The target was a DUF1659 domain-containing protein from Selenomonas sp. Its site combined a largely hydrophobic helix face with neighbouring strands and loops, bordered by charged side chains.

Target sequence: MVVIPQRSRADDDRAALLRYKGGFIMEAKKEDKTCALKLKCVKGQTESGRDVYTMLTFSHVNPEVADGDMFEVAGLIGRLQEMTVADVVRADSASLVAE

The starting design, a 91-residue helical minibinder: SRDRRLFKKMFGLEKYSDITDEFFDVFFDSKKKLKADKSEKVLKKPKSNLKKFVKKMRRKLKNEDPEIVEEMAELFGQTFDTAIENVAKQQ

The predicted pose of the binder on its target:
Amino acid sequence: MVVIPQRSRADDDRAALLRYKGGFIMEAKKEDKTCALKLKCVKGQTESGRDVYTMLTFSHVNPEVADGDMFEVAGLIGRLQEMTVADVVRADSASLVAE
Amino acid sequence: SRDRRLFKKMFGLEKYSDITDEFFDVFFDSKKKLKADKSEKVLKKPKSNLKKFVKKMRRKLKNEDPEIVEEMAELFGQTFDTAIENVAKQQ
Repeated sequence: MVVIPQRSRADDDRAALLRYKGGFIMEAKKEDKTCALKLKCVKGQTESGRDVYTMLTFSHVNPEVADGDMFEVAGLIGRLQEMTVADVVRADSASLVAE
Repeated sequence: SRDRRLFKKMFGLEKYSDITDEFFDVFFDSKKKLKADKSEKVLKKPKSNLKKFVKKMRRKLKNEDPEIVEEMAELFGQTFDTAIENVAKQQ
């Protein structure tokens, strides 16, 4: 993809133009980012005493959320549901496209 | 309060703060009653309260993007229904 910026700074933009025209830099960026929070929770135990787990998935998380903030919200959700949260998993997805 | 603020920020619910707080109030009231009485009769009441809340939410948000409203209903429903099932299993 080629983007021709402008004009009033043409000489200083030569490096950026080479980048956009695929000359010297092969860079990619993320597009269509999605984020989900997944909680692995203890829902009970077997007769032998081993933990039984369930996975709770909360989709449509803001992909820009900091991991620490996500971890705190996971704690809130765990308390609301009265389950021991064994694992907190952040699942991010994105398409990679050329710049 | 901080927990609720982070929840709203994480799920993009800052514009819908009042109705999100109402969800938490309905949720905590229902959970407290379930802890006091875990019978099946008590389980029907909390599910009815969730349906009533979601119906109220859809009415208040009728002019919003339907996809956003459905995502909110799914989020609140997942949170509420899972908690009800877990309390019942603790018997």

Binder helix 1 lay against target Val61, Met70, Val73 and Leu76, helix 2 covered target Leu80, and helix 4 ran from target His60 past Thr57 to Gln81. All structures and mutation effects were inferred from computed models, not measured. Each variant was built on and compared with the current lead, initially the starting design. Mutations always refer to the binder.

The first variant was Lys35Ser + Thr82Ile. Lys35 had formed a salt bridge with target Glu82, and Thr82 had touched target Leu56 and Gln81. Predicted affinity was essentially unchanged, and the starting design stayed. Ile82 added target Phe58 while Ser35 lost the bridge, so the effects may have cancelled.

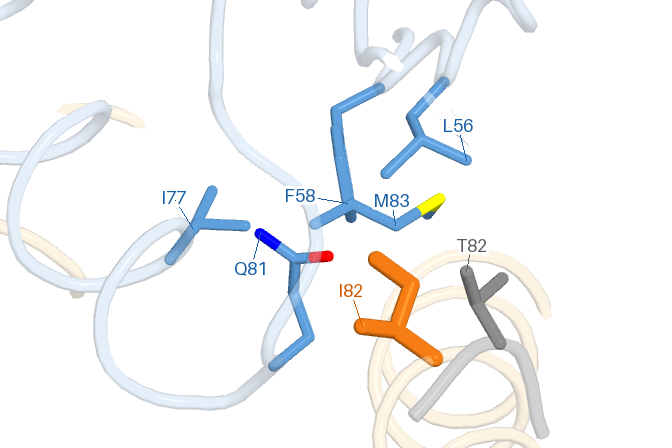
Thr82Ile near target Leu56, Phe58 and Gln81, with the old side chain gray, the new one orange and target residues blue. In every panel, a dashed line is a polar contact in that particular model; a bond that most other predictions lack is treated as absent in the text.

In Arg4Ile + Phe27Leu + Glu71Ala, the original residues had grazed target Leu76, rested on Leu80 and met His60, respectively. Predicted affinity increased greatly, and this became the current lead. The replacements kept the same partners, while binder Ala83 shifted onto target Leu80 and binder Asn86 gained a hydrogen bond to target Gln81. The binder may have settled more snugly, but no single mutation could be credited.

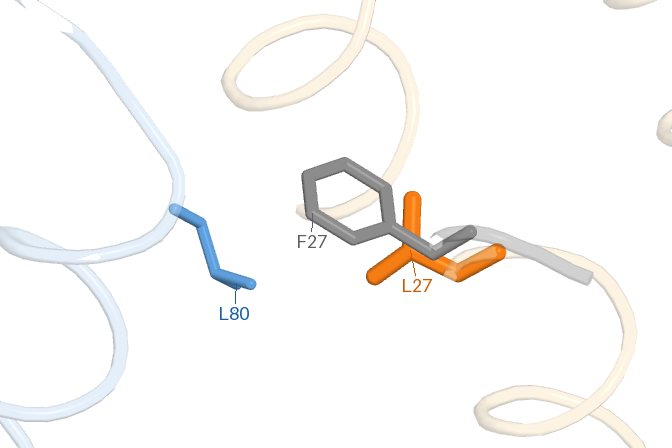
Phe27Leu beside target Leu80.

Phe7Met + Phe11Trp changed two rings in helix 1, where Phe7 had contacted target Val73 and Leu76, and Phe11 target Phe58 and Val61. The modelled interface deteriorated sharply. Met7 lost target Leu76, whereas Trp11 reached further, to target His60, Val73 and the Ser59 backbone. Its bulk may have cost packing nearby, since binder Phe24 also left target Leu76.

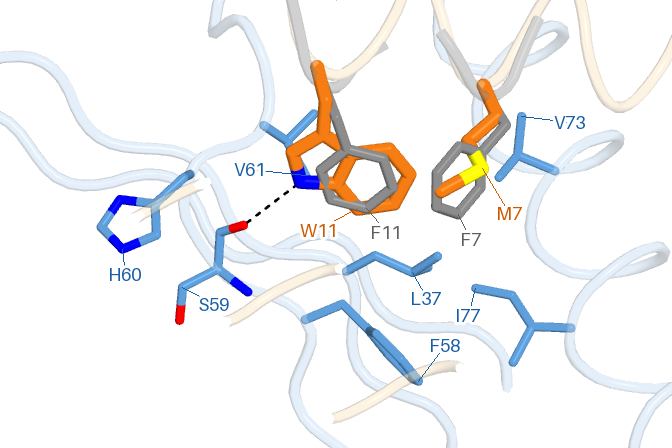
Phe11Trp and Phe7Met with target Phe58, His60, Val61 and Val73.

Next came Phe7Tyr + Gln78Ile. Phe7 had sat on target Val73 and Leu76, and Gln78 had touched target Phe58 and hydrogen-bonded to the Thr57 backbone. The pair was predicted to be very harmful. Both kept their nonpolar contacts, but isoleucine could not make the hydrogen bond, and the tyrosine hydroxyl may have suited its oily surroundings poorly.

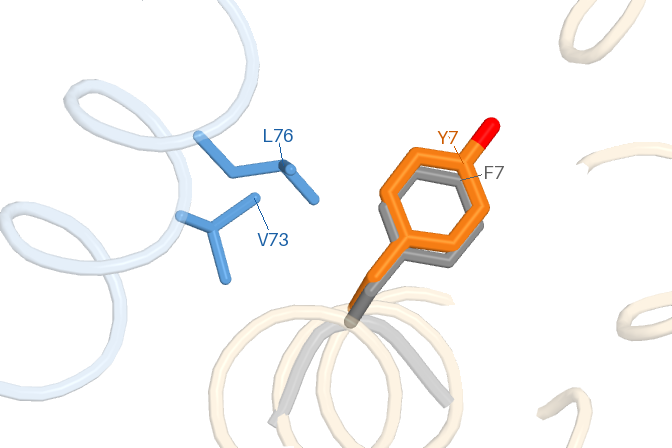
Phe7Tyr against target Val73 and Leu76.

Asp3Glu + Met10Phe + Ala83Val altered a salt bridge to target Arg79, a methionine nestled among target Leu37, Val61, Val65, Met70 and Val73, and a small contact with target Leu80. Predicted affinity decreased steeply, and the binder could not be placed reliably. A rigid ring might not have fitted where flexible methionine did, although the branched Val83 was also a suspect.

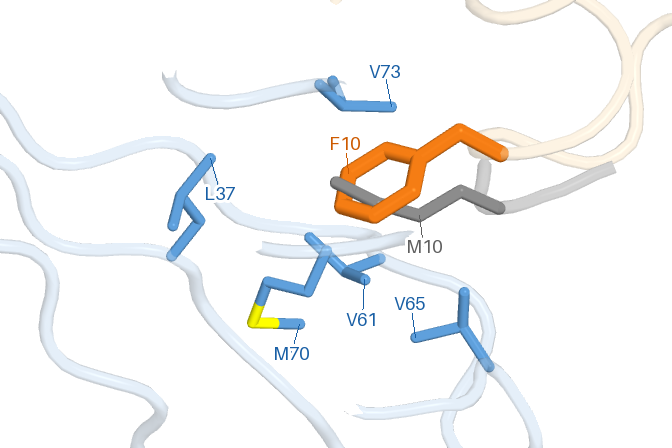
Met10Phe with target Leu37, Val61, Val65, Met70 and Val73.

Glu74Gln + Thr82Asp + Asn86Asp lay along helix 4. Glu74 had brushed target His60, and Thr82 and Asn86 had both met target Gln81. The modelled interface deteriorated badly. Gln74 made no lasting contact, Asp82 turned to target Leu56, and Asp86 sat close to target Glu82. Like-charge repulsion and a carboxylate against leucine were plausible costs.

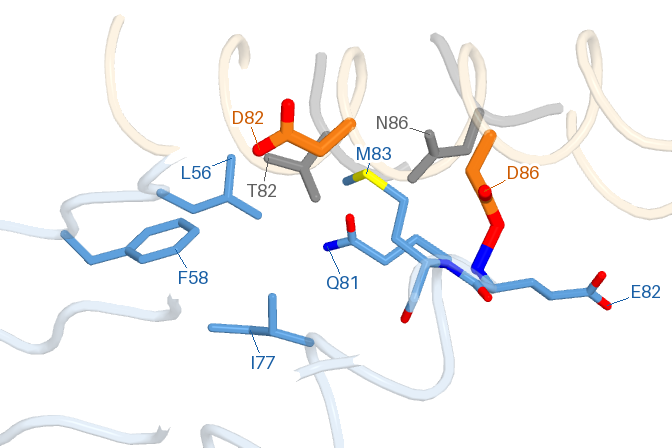
Asn86Asp and Thr82Asp near target Leu56, Gln81, Glu82 and Met83.

Before Leu75Ala + Ala83Ser, Leu75 had only skimmed target Phe58 and Ala83 had rested on target Leu80. Predicted affinity showed a large decrease. Ser83 hydrogen-bonded to the backbone of that leucine, but binder Asn86 lost its bond to target Gln81. Shrinking Leu75 may also have loosened the binder's own core.

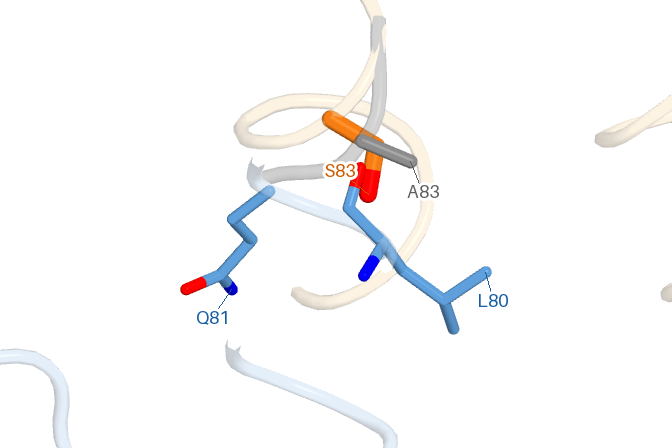
Ala83Ser beside target Leu80 and Gln81.

Lys9Ser + Phe11Val replaced a lysine at the fringe of target Asn62 and Asp69 and the ring lying on target Phe58 and Val61. This was predicted to be severely harmful, and no dependable binding mode emerged. Valine was probably too short to fill the ring's place.

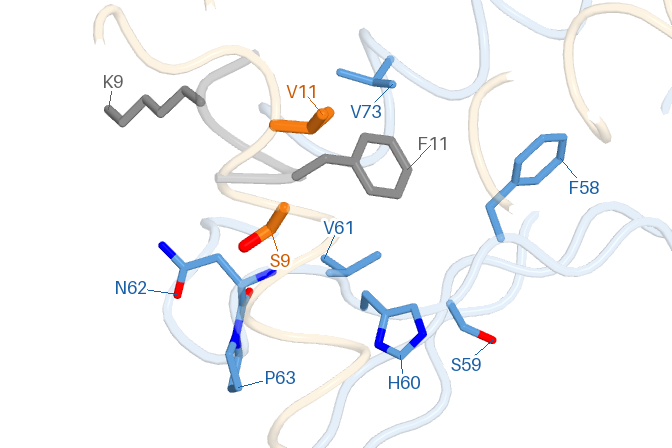
Phe11Val and Lys9Ser, laid onto the earlier design's pose, near target Phe58, Val61 and Asn62.

The next variant was Leu6Arg + Met10Leu + Gln90Thr. Leu6 had lain against target Asp69 and Glu72, Met10 had filled its hydrophobic pocket, and Gln90 had hydrogen-bonded to target Glu82. Predicted affinity decreased markedly. Arg6 paired with target Glu72, but binder Arg2 lost its own bridge there. Thr90 dropped the hydrogen bond, and Leu10 fell short of target Leu37, suggesting that methionine's reach mattered.

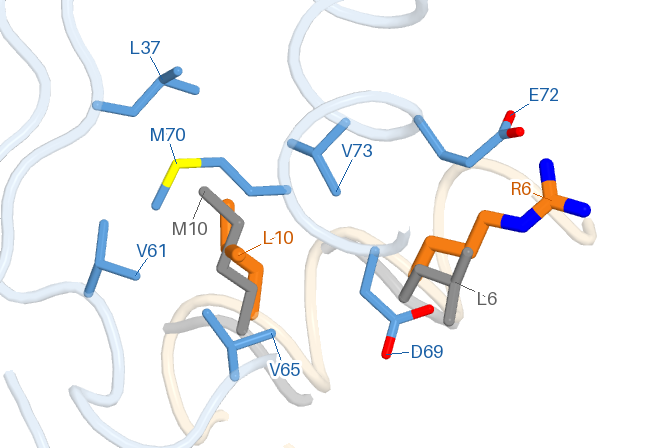
Met10Leu and Leu6Arg with target Leu37, Val61, Met70 and Glu72.

In Asp3Glu + Thr20Val + Arg58Lys, only Asp3 had engaged the target, through Leu76 and Arg79. The set was predicted to be harmless but offered no gain, so the current lead stayed. Glu3 preserved both interactions and the other two remained off the interface, suggesting that either acid could serve.

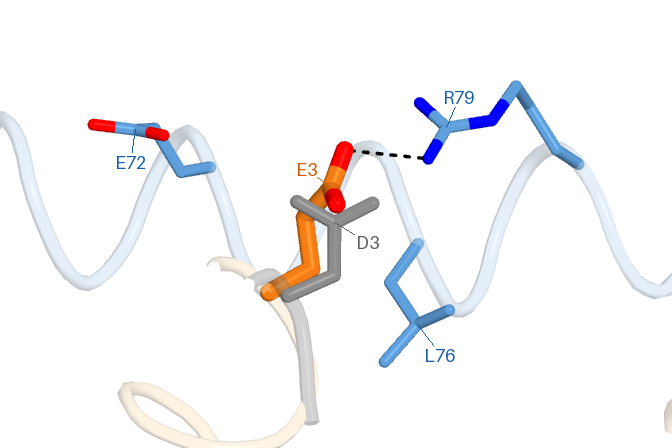
Asp3Glu near target Glu72, Leu76 and Arg79.

Lys9Gln + Phe28Leu + Ala83Phe changed the lysine bordering target Asn62 and Asp69 and two residues that had flanked target Leu80. The modelled interface deteriorated. Gln9 stayed peripheral, Leu28 scarcely reached target Leu80, and Phe83 lay on target Gln81 and Glu82, while binder Asn86 lost its side-chain bond to that glutamine. The new ring may have crowded this polar edge.

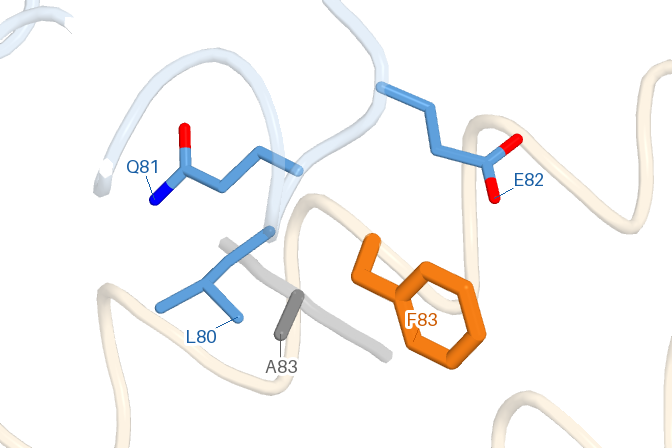
Ala83Phe with target Leu80, Gln81 and Glu82.

Phe28Glu + Gln91Asn involved a ring on target Leu80 and a terminal residue without a regular partner. A large decrease in predicted affinity followed. Glu28 hardly met the leucine, Asn91 stayed free, and binder Phe7 and Phe24 each lost a contact with the target helix. A charge probably disturbed this hydrophobic cluster.

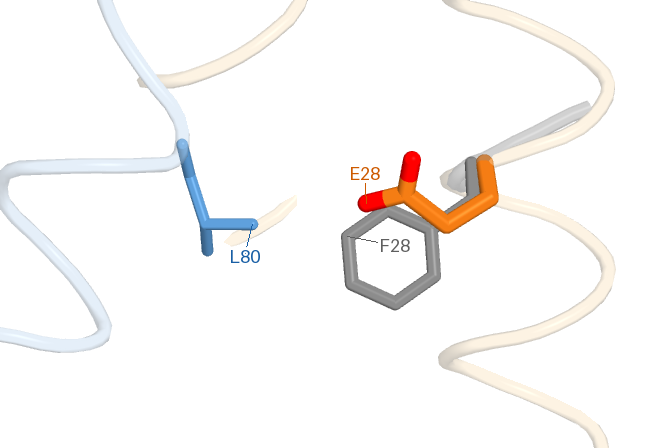
Phe28Glu beside target Leu80, with the old binder laid onto the new pose.

In Thr79Ile + Gln90Met, Thr79 had only lightly touched target Phe58 and Leu80, and Gln90 had hydrogen-bonded to target Glu82. The modelled interface improved, and the variant became the current lead. Ile79 packed against target Phe58 and Ile77, while Met90 stayed on target Glu82 without the bond. A larger, nonpolar residue at 79 plausibly filled a gap, though it was not tested alone.

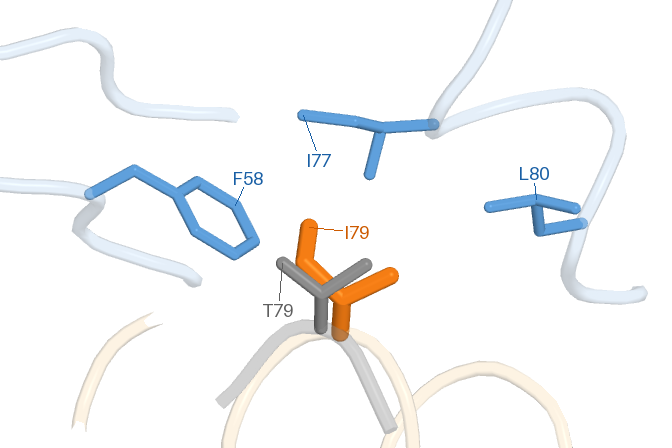
Thr79Ile among target Phe58, Ile77 and Leu80.

Phe11Lys + Gln78Ile replaced both the ring on target Phe58 and Val61 and the glutamine bonded to the target Thr57 backbone. Predicted affinity decreased drastically. The binder adopted another pose, with Lys11 hydrogen-bonding to target Thr54 and the Met55 backbone, and Ile78 on target Leu80. The hydrophobic site apparently could not accommodate the charge.

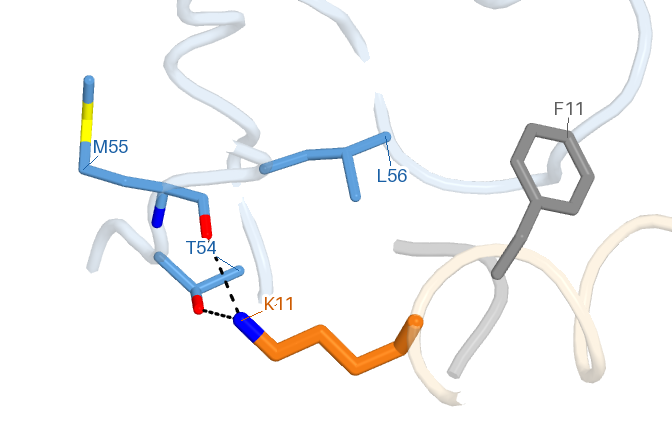
Phe11Lys with target Thr54, Met55 and Leu56, the old binder laid onto the new pose.

Asp3Asn + Phe24Leu followed. Both old residues had touched target Leu76, and Asp3 had also paired with target Arg79. The combination was predicted to be highly harmful. Asn3 lost contact, Leu24 moved to target Phe58, and binder Phe7 and Leu27 left target Leu76 and Leu80, respectively. The salt bridge may have helped hold the helices in register.

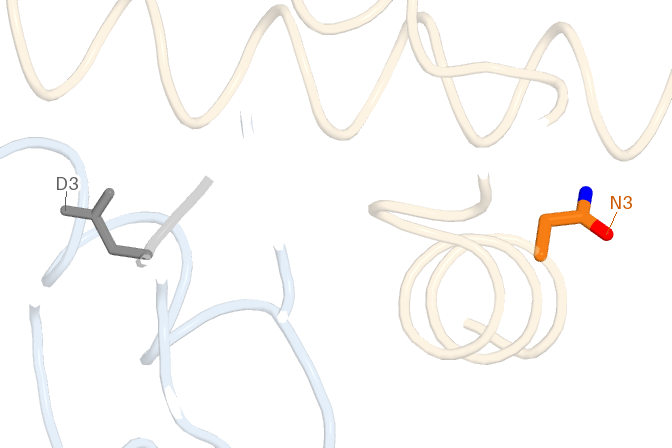
Asp3Asn, with the old binder laid onto the new pose and no target residue near enough to draw.

For Leu27Tyr + Asn86Phe, the previous contacts were target Leu80 and a hydrogen bond to target Gln81, respectively. Predicted affinity decreased. Tyr27 added a bond to the target Leu80 backbone, and Phe86 reached target Lys43 and Met83. However, binder Ile79 came away from target Phe58 and Ile77, so the bulkier rings may have displaced helix 4.

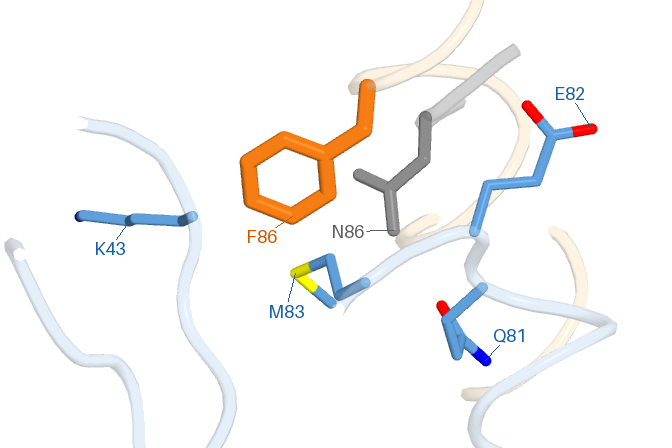
Asn86Phe near target Lys43, Gln81, Glu82 and Met83.

Phe24Leu + Leu27Gln altered helix 2 residues that had covered target Leu76 and Leu80, respectively. This was predicted to be harmful. Leu24 had no persistent partner and Gln27 only grazed target Leu80. Binder Phe28 picked up target Leu76, but presumably could not make up for the thinner hydrophobic cover.

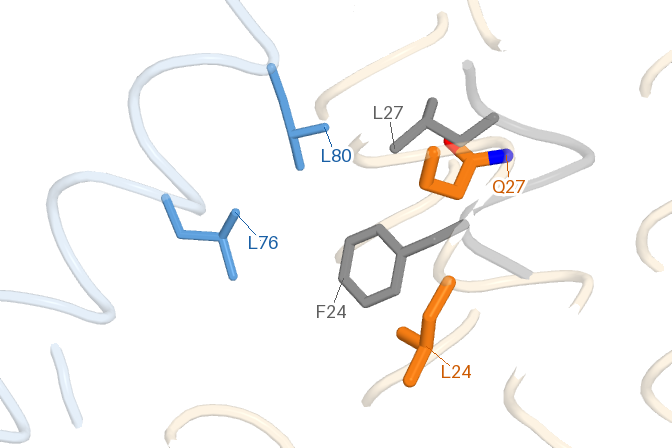
Leu27Gln and Phe24Leu with target Leu76 and Leu80.

Met10Tyr + Leu27Phe + Lys31Asp changed the pocket methionine, the leucine on target Leu80 and a lysine bonded to that residue's backbone. The modelled interface deteriorated severely, leaving the binder's position uncertain. Phe27 had been compatible with the starting pose, so likelier causes were another ring at position 10 or an acid near target Glu82.

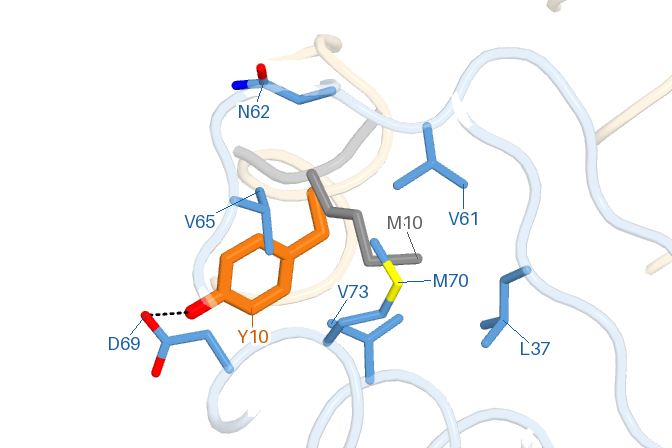
Met10Tyr with target Leu37, Val61, Met70 and Val73.

In Asp3Glu + Thr82Asn, Asp3 had contacted target Leu76 and Arg79, and Thr82 had leaned on target Gln81. Predicted affinity increased, making this the current lead. Glu3 kept its partners, Asn82 hydrogen-bonded to target Gln81 as binder Asn86 gave up its side-chain bond there, and binder Phe7 and Phe11 gained target Ile77. An earlier variant containing Asp3Glu had been neutral, which pointed to Asn82 without isolating it.

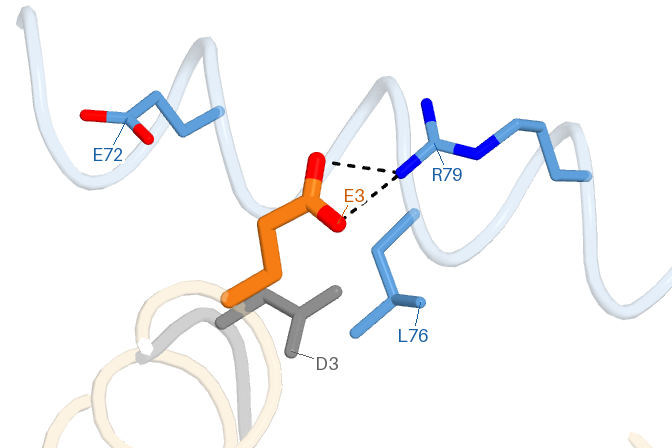
Asp3Glu beside target Glu72, Leu76 and Arg79.

That variant was the best overall, carrying Asp3Glu + Arg4Ile + Phe27Leu + Glu71Ala + Thr79Ile + Thr82Asn + Gln90Met. Its interface was confidently modelled, and its predicted affinity was far above that of the starting design.

Final sequence: SREIRLFKKMFGLEKYSDITDEFFDVLFDSKKKLKADKSEKVLKKPKSNLKKFVKKMRRKLKNEDPEIVEAMAELFGQIFDNAIENVAKMQ

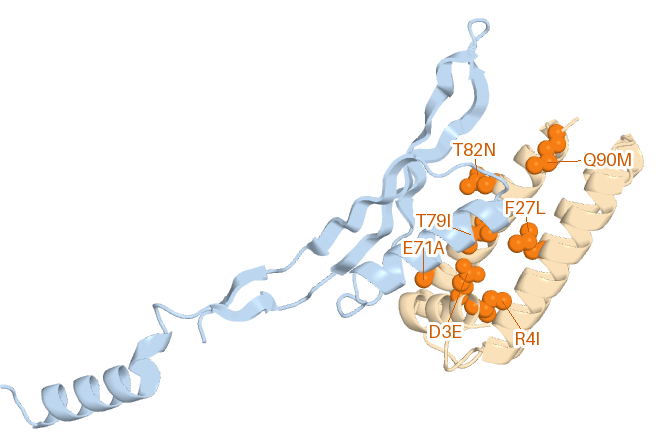
The final complex, with the target pale blue, the binder pale orange and side chains that differ from the start as orange spheres.

Although mutations were only tested in groups, the predictions favored a closely fitted hydrophobic centre. On the binder, that meant flexible Met10 in the pocket lined by target Leu37, Val61, Val65, Met70 and Val73, with Phe7 and Phe11 spanning target Phe58, Leu76 and Ile77. Binder Phe24, Leu27, Phe28 and Ile79 surrounded target Leu80, with small Ala83 nearby.

At the rim, the predictions favored an acid at binder position 3 for target Arg79, binder Gln78 for the target Thr57 backbone, and neutral amides at binder positions 82 and 86 for target Gln81. They disfavored variants with rings at binder position 10, resized side chains at 11, charges in the hydrophobic centre, or acids near target Glu82. Added contacts were seldom predicted to help when they came at the expense of existing packing.